Client: A tryptophan sits among the strands of this site on the NifU C-terminal domain-containing protein from a Thermoprotei archaeon. What does a nanobody need to fit there?

Target: MRPNNCKASYGDRYEKNRASPNIMDALREKIERAIDIYNRYRAPEAIASLISIDNKKVIIKFKGPFCVGCGISDWIEDFKYVLLEEFGMDTEIMELKEVRNEDSRWIIAIFKLLNP

Starting nanobody: QVQLVETGGGLVQPGGSLKLSCAASGSISSFDVVGWYRQAPGKQRELVATMNSDGGINSEDSVKGRFTISRDNAKNTVYLQMNSLKPEDTAVYYCNAIDLSDDAQEYWGQGTQVTVSS

Structure prediction before any mutation:
């Protein structure tokens, strides 16, 4: 019996910080559930959707009337708190950018994963 | 101004394959996210697959295992390999790119029609 190497061992064995399909599927599922929770309580004022994800960061789009009001950062911080409180995912907001389209009012936020 | 031009759409039988291409007038390596969306008649445009600059991929559950996004930076082209096509994949497919380097910008192509029908 091989000690615990029934697959190719180089770089594949237990790469917690690399994007393997099973780890990324679990991470994506948590993010999708966080989005569902956020949207349940914040829509239609702010609606979150997943743009992209890797093992270092998550990029989320936020749409809605909140984009023209006060406290835009608070609406984005609410998503950070959903991730932390519901899933134990600590994050840092790296960027918060308004998209440059006259027909669109949304914010793109990049959340750095602190405890993947 | 960035231009995105899709090619490779067409009519294909169920179970068939197509490969979509999206040629960009600028360097695709400079975009924070590139991707493919689709819109079926009477439906809202939906995300199909995206790829960020670090290679992270997000794909809609209904296309996982069947569609693969990729890119060729030397050719400034983003691809969508579509396998095991089903009638419900019938839609106009759009290339999308997001640039967050200065003022945020989102770019869309004109779309290419994919029809899956016997």
């Amino acid at each position: 019996m091989r000690p615990n190497n029934c697959k190719a061992s180089y770089g594949d064995r237990y790469e917690k910080n690399r994007a393997s399909p099973n780890i990324m599927d679990a991470l994506r599922e948590k993010i999708e559930r966080a989005i569902d929770i956020y949207n349940r309580y914040r829509a239609p004022e702010a609606i979150a959707s997943l743009i992209s994800i890797d093992n270092k960061k998550v990029i989320i789009k936020f749409k809605g009337p909140f984009c023209v009001g006060c406290g835009i950062s608070d609406w984005i911080e609410d998503f950070k708190y959903v991730l932390l409180e519901e899933f134990g995912m600590d994050t840092e907001i790296m960027e918060l950018k308004e998209v440059r389209n006259e027909d669109s009012r949304w914010i793109i936020a990049i959340f750095k994963l602190l405890n993947p | 101004q960035v231009q995105l031009v899709e090619t490779g759409g067409g009519l294909v039988q169920p179970g068939g394959s197509l490969k979509l291409s999206c040629a960009a007038s600028g360097s695709i390596s400079s975009f924070d996210v590139v991707g493919w969306y689709r819109q079926a008649p009477g439906k809202q445009r939906e995300l199909v697959a995206t790829m960020n600059s670090d290679g992270g991929i997000n794909s809609e559950d209904s296309v996982k295992g069947r569609f693969t996004i990729s890119r060729d930076n030397a050719k400034n082209t983003v691809y969508l390999q579509m396998n095991s096509l089903k009638p419900e994949d019938t839609a106009v497919y759009y290339c999308n790119a997001i640039d967050l380097s200065d003022d945020a910008q989102e770019y869309w192509g004109q779309g290419t029609q994919v029809t899956v029908s016997s």

Consultant: The structures and binding changes we can learn from are all computed, with no measurement behind them. Numbering runs sequentially along each chain, without an antibody scheme. Each trial mutates the parent sequence, meaning the best binder so far.

Client: Trial 1 is A104F, in CDR3, where alanine rests against target Lys97. What happens?

Consultant: Predicted binding is greatly reduced, and no reliable pose emerges. The position probably lacks room for a ring, so alanine stays.

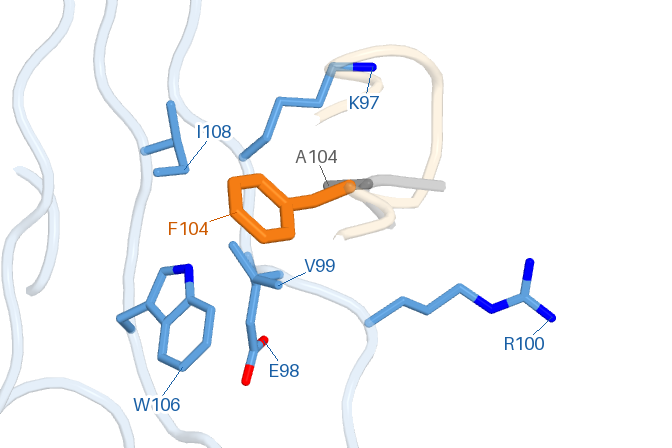
A104F overlaid on the earlier pose near target Lys97 and Val99, with the old side chain gray, the new orange and the target blue. Throughout, dashed lines are the polar contacts of just the one model drawn; some don't hold up in repeat predictions, and the text doesn't count them.

Client: Trial 2 is V33I/G56A. Val33 in CDR1 contacts target Ile51 and Ser52, while Gly56 in CDR2 grazes target Ile53 and Asp54.

Consultant: Predicted binding is improved, and both mutations enter the parent sequence. Binder Ile33 meets target Ile51 and Ile59, while Ala56 only brushes target Asp54. Fuller hydrophobic packing may help, though neither mutation is tested alone.

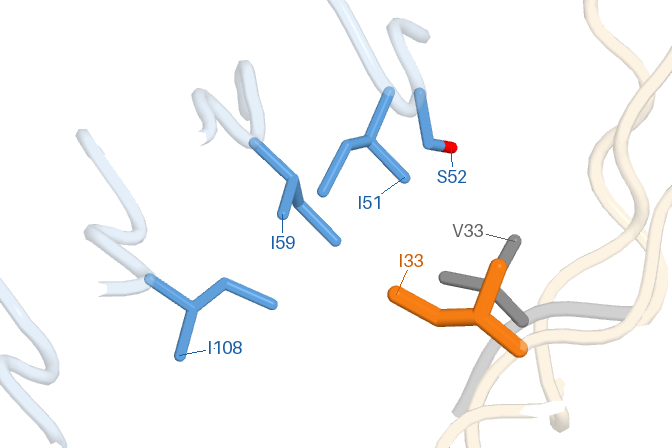
V33I beside target Ile51, Ser52 and Ile59.

Client: What about N52T in trial 3? This CDR2 asparagine now only skims target Ser52, Asp54 and Lys57.

Consultant: It is carried forward, with improved predicted binding. Threonine lightly touches target Ser52 and Ile59, so the contacts don't explain the gain.

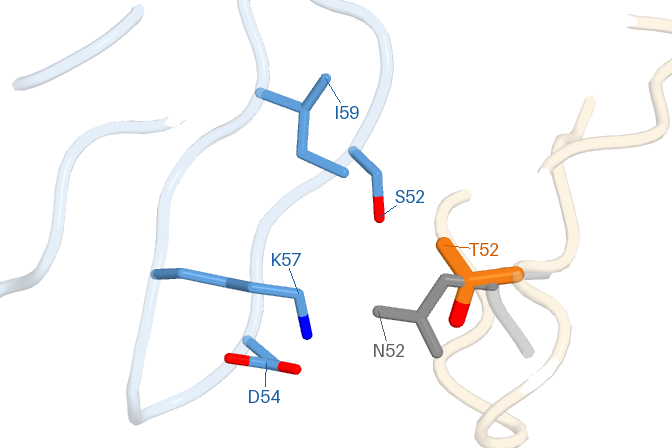
N52T near target Ser52, Asp54, Lys57 and Ile59.

Client: Trial 4 is I33V/A104Y. Binder Ile33 covers target Ile51 and Ile59; Ala104 contacts target Lys97 and Val99 and pairs backbones with Arg100.

Consultant: Predicted binding is sharply reduced, without a dependable pose. Another ring at 104 suggests crowding again, although valine may contribute.

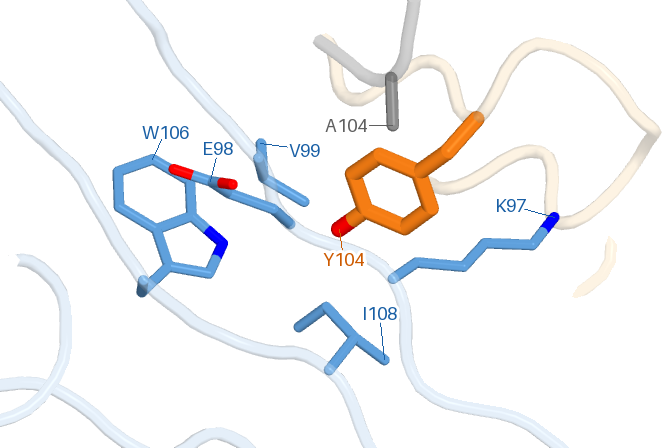
A104Y overlaid on the earlier pose near target Lys97 and Val99.

Client: Trial 5, I33V/A56S, shortens the same isoleucine and replaces the alanine now lying against target Asp54.

Consultant: The pair leaves predicted binding much reduced. Valine keeps target Ile51 but misses Ile59, and serine hardly reaches Asp54. Thinner packing at either position could be responsible.

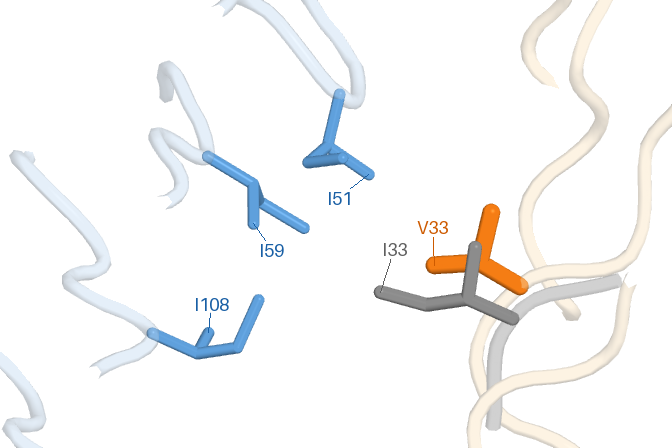
I33V beside target Ile51, Ile59 and Ile108.

Client: And trial 6, I33V/T52N? It reverts that isoleucine and the threonine skimming target Ser52 and Ile59.

Consultant: Predicted binding is strongly reduced. Asparagine hydrogen-bonds to target Asp54, but valine contacts Ile51 and Ser52 without reaching Ile59. The polar bond apparently cannot make up for lost packing, so the binder keeps Ile33 and Thr52.

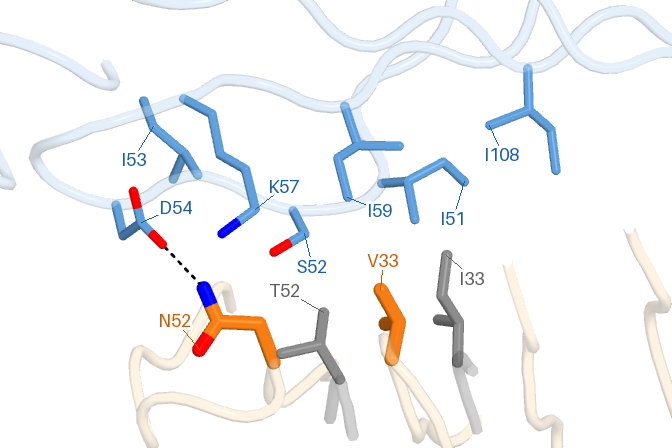
I33V/T52N near target Ile51, Ser52, Asp54 and Ile59.

Client: Trial 7 is N58I, in CDR2. The asparagine hydrogen-bonds to target Arg28 and leans on Ser52.

Consultant: Predicted binding is essentially unchanged, and the parent sequence stands. Isoleucine lies against target Leu50, Ser52 and Ile53, perhaps trading the hydrogen bond for packing of similar worth.

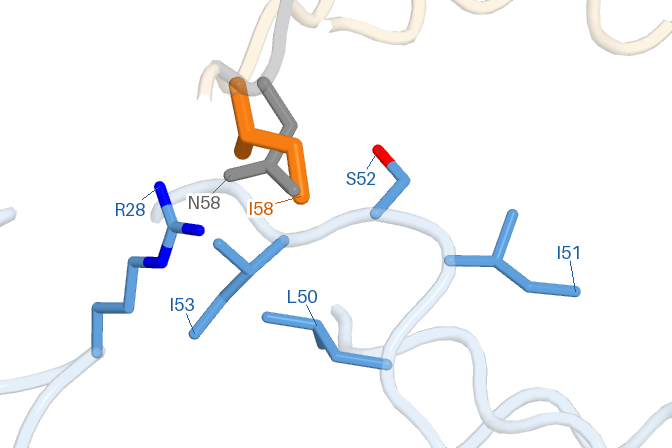
N58I among target Arg28, Leu50, Ser52 and Ile53.

Client: Trial 8, N58T/Q105Y, changes that asparagine along with a CDR3 glutamine that grazes target Val99 and Arg100.

Consultant: Together they give improved predicted binding, and both are kept. Threonine contacts target Ser52 and Ile53, hydrogen-bonding to the latter's backbone. Tyrosine lies against target Arg100 and Asn101 and bonds to the Glu102 backbone. Each combines packing with a polar anchor, so either could supply the gain.

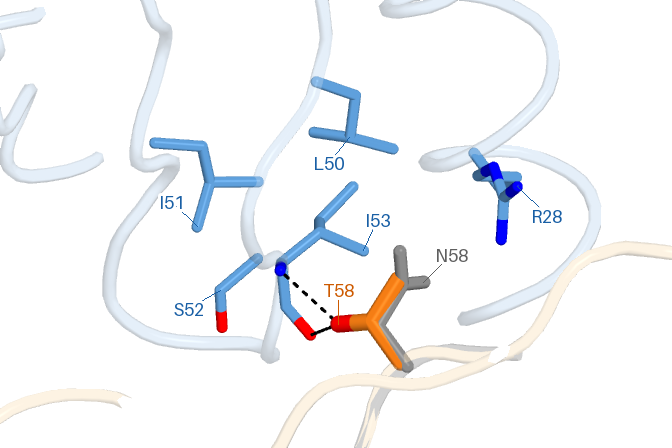
N58T beside target Arg28, Ser52 and Ile53.

Client: Trial 9 is I33F/L100I. Binder Ile33 sits on target Ile51 and Ile59; Leu100 in CDR3 touches target Ile108 and bonds through its backbone to Lys97.

Consultant: Predicted binding is greatly reduced. The pose shifts, phenylalanine retains only target Ile51, isoleucine retains only Ile108, and the salt bridge to target Lys57 disappears. Shape seems to matter beyond hydrophobicity.

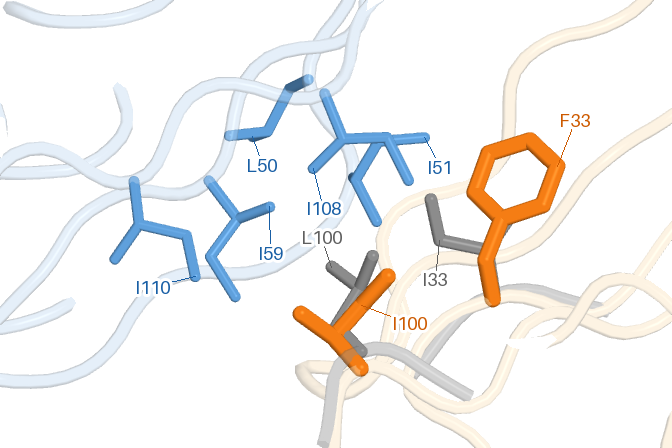
I33F/L100I near target Ile51, Ile59 and Ile108, with the old binder overlaid on the new pose.

Client: How does D103Y/Y105R fare in trial 10? In CDR3, Asp103 brushes target Arg100, while Tyr105 spans target Arg100 to Glu102.

Consultant: Its predicted binding is heavily reduced. The new tyrosine finds no stable contact, arginine only skims the target, and binder Glu106 loses its backbone pairing with target Arg100. Removing the ring at 105 may loosen this stretch.

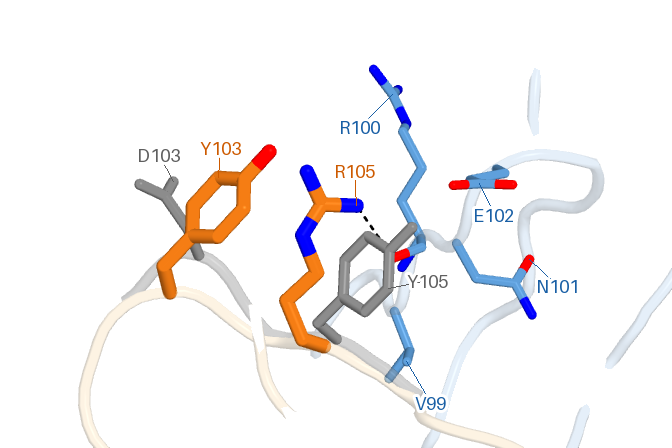
D103Y/Y105R near target Arg100, Asn101 and Glu102.

Client: Trial 11 is D54G/S101G. Binder Asp54 in CDR2 forms a salt bridge with target Lys57 but sits near the target's own Asp54. In CDR3, the Ser101 backbone bonds to target Lys97.

Consultant: With predicted binding about unchanged, neither is adopted. Binder Gly54 makes no lasting contact, so losing attraction and repulsion together may cancel out. Gly101 preserves the backbone bond, which needs no side chain.

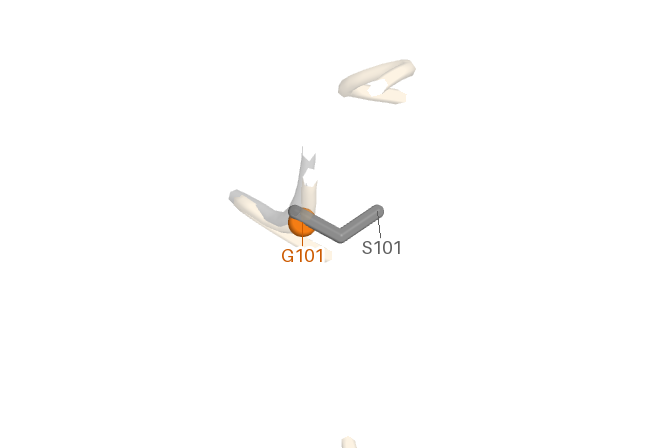
S101G, with no target residue close enough to draw.

Client: Trial 12, Y105E/E106M, replaces the tyrosine on target Arg100 and Asn101 and its CDR3 neighbor. That glutamate pairs backbones with target Arg100, hydrogen-bonds to Asn101 and Trp106, and rests on the tryptophan.

Consultant: Predicted binding is severely reduced. Binder Glu105 merely grazes target Val99, while methionine contacts target Val99 and Trp106 without the hydrogen bonds. Nonpolar contact probably cannot replace the combined loss of ring and polar network.

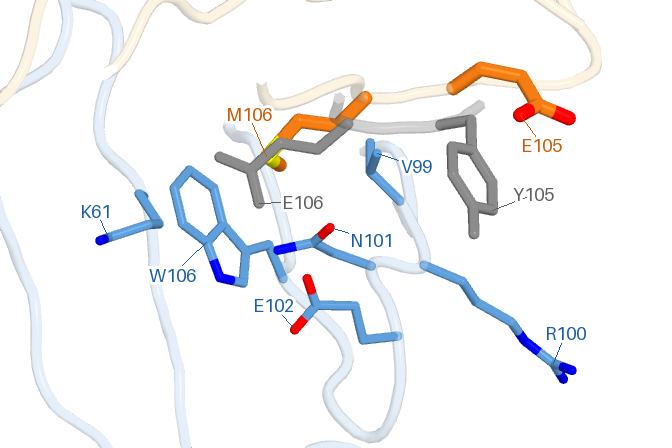
Y105E/E106M near target Val99, Arg100, Asn101 and Trp106.

Client: Trial 13 is L100R/D103G, changing the leucine on target Ile108 and the aspartate brushing target Arg100.

Consultant: Here predicted binding is far reduced, although arginine keeps the leucine's contacts and adds a salt bridge to target Glu95. Glycine has no steady partner. The contacts leave this unexplained; burying charge or making the loop more flexible might be costly.

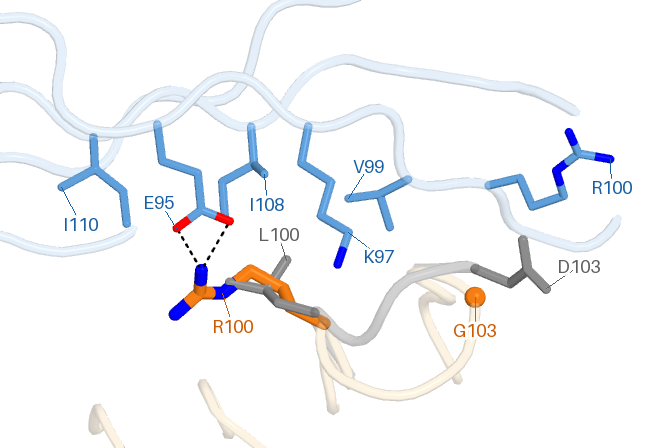
L100R/D103G near target Glu95, Lys97, Arg100 and Ile108.

Client: What of S59L in trial 14? This CDR2 serine bonds through its backbone to target Arg28.

Consultant: Predicted binding is roughly unchanged, so serine stays. Leucine makes the same bond, suggesting the side chain matters little.

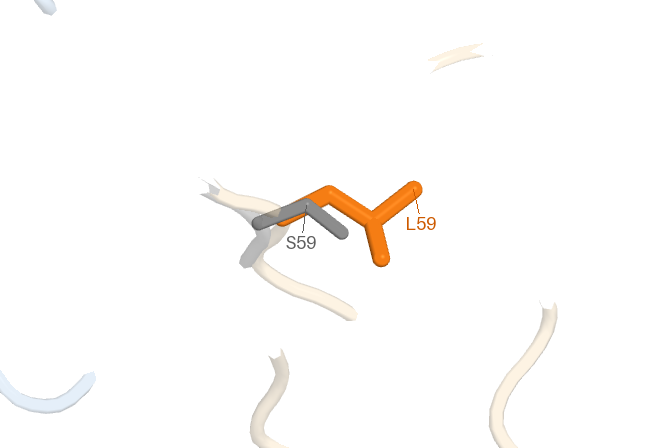
S59L, with no target residue near enough to show.

Client: Trial 15 is T58S/E106W. The threonine holds target Ser52 and Ile53, and the glutamate engages target Arg100, Asn101 and Trp106.

Consultant: Predicted binding is greatly reduced, and the pose is too uncertain to read. Losing threonine's methyl group or forcing a bulky ring into the polar network could be to blame.

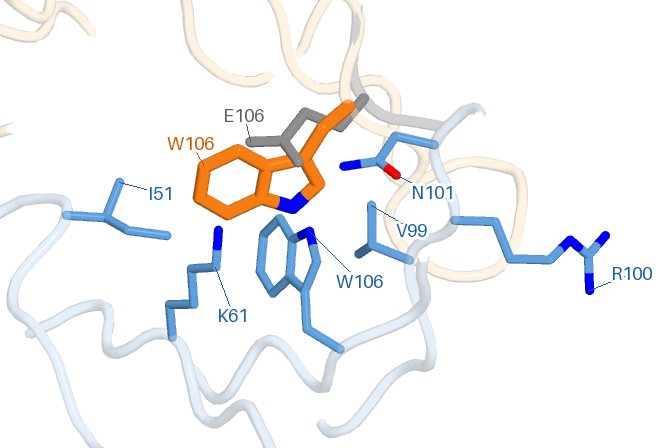
E106W overlaid on the earlier pose near target Arg100, Asn101 and Trp106.

Client: Trial 16 is A104K/Y105E, replacing the alanine against target Lys97 and Val99 and the tyrosine along target Arg100 to Glu102.

Consultant: Predicted binding is steeply reduced, with no trustworthy pose. That fits crowding at 104, lost aromatic packing at 105, or both.

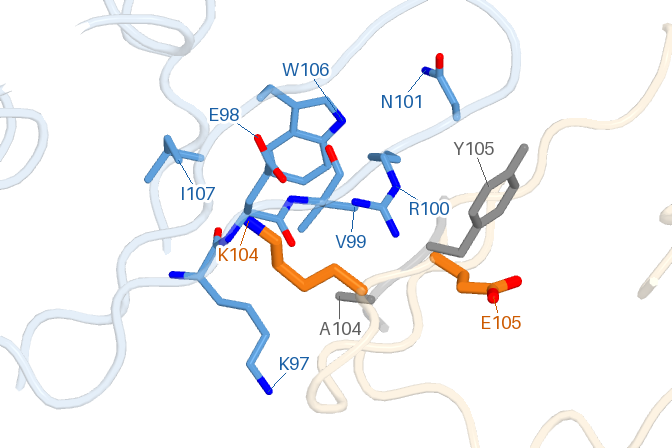
A104K/Y105E overlaid on the earlier pose near target Lys97, Val99 and Arg100.

Client: Which design comes out best overall?

Consultant: The one from trial 8, carrying V33I/N52T/G56A/N58T/Q105Y. Its predicted binding is greatly improved over the start, and its interface is modelled with confidence.

Final nanobody: QVQLVETGGGLVQPGGSLKLSCAASGSISSFDIVGWYRQAPGKQRELVATMTSDGAITSEDSVKGRFTISRDNAKNTVYLQMNSLKPEDTAVYYCNAIDLSDDAYEYWGQGTQVTVSS

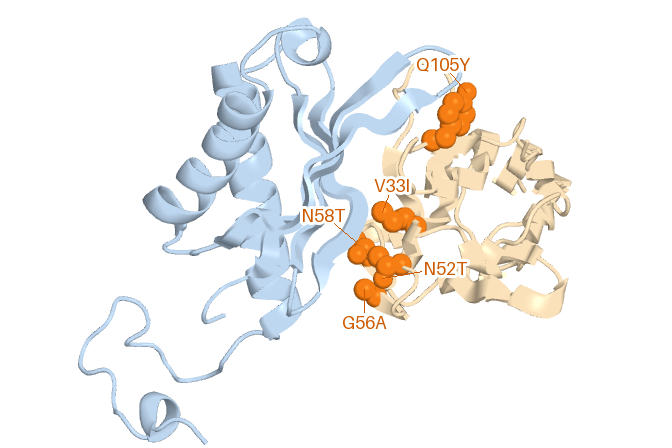
The final complex, with the target pale blue, the binder pale orange and the mutated side chains as orange spheres.

Client: So what does this target want from a binder?

Consultant: The predictions favor close packing along its strands, secured by backbone hydrogen bonds. On one side, that means isoleucine at binder position 33 across target Ile51 and Ile59, threonine at 52, alanine at 56, and threonine at 58 reaching the target's Ile53 backbone. Only Thr52 shows its benefit in isolation. Framework Leu47 on target Ile51 and Lys64 paired with target Asp25 also contribute contacts, but are untested.

In CDR3, they favor leucine at 100 against target Ile108, a small alanine at 104, tyrosine at 105 along target Arg100 to Glu102, and glutamate at 106 bonding to target Asn101 and Trp106. Binder positions 54, 59 and 101 appear tolerant.

They argue against bulk at 104 and, from combined mutations, against resizing Ile33 or replacing Leu100, Tyr105 or Glu106 in the binder. An extra salt bridge or hydrogen bond does not by itself ensure better predicted binding.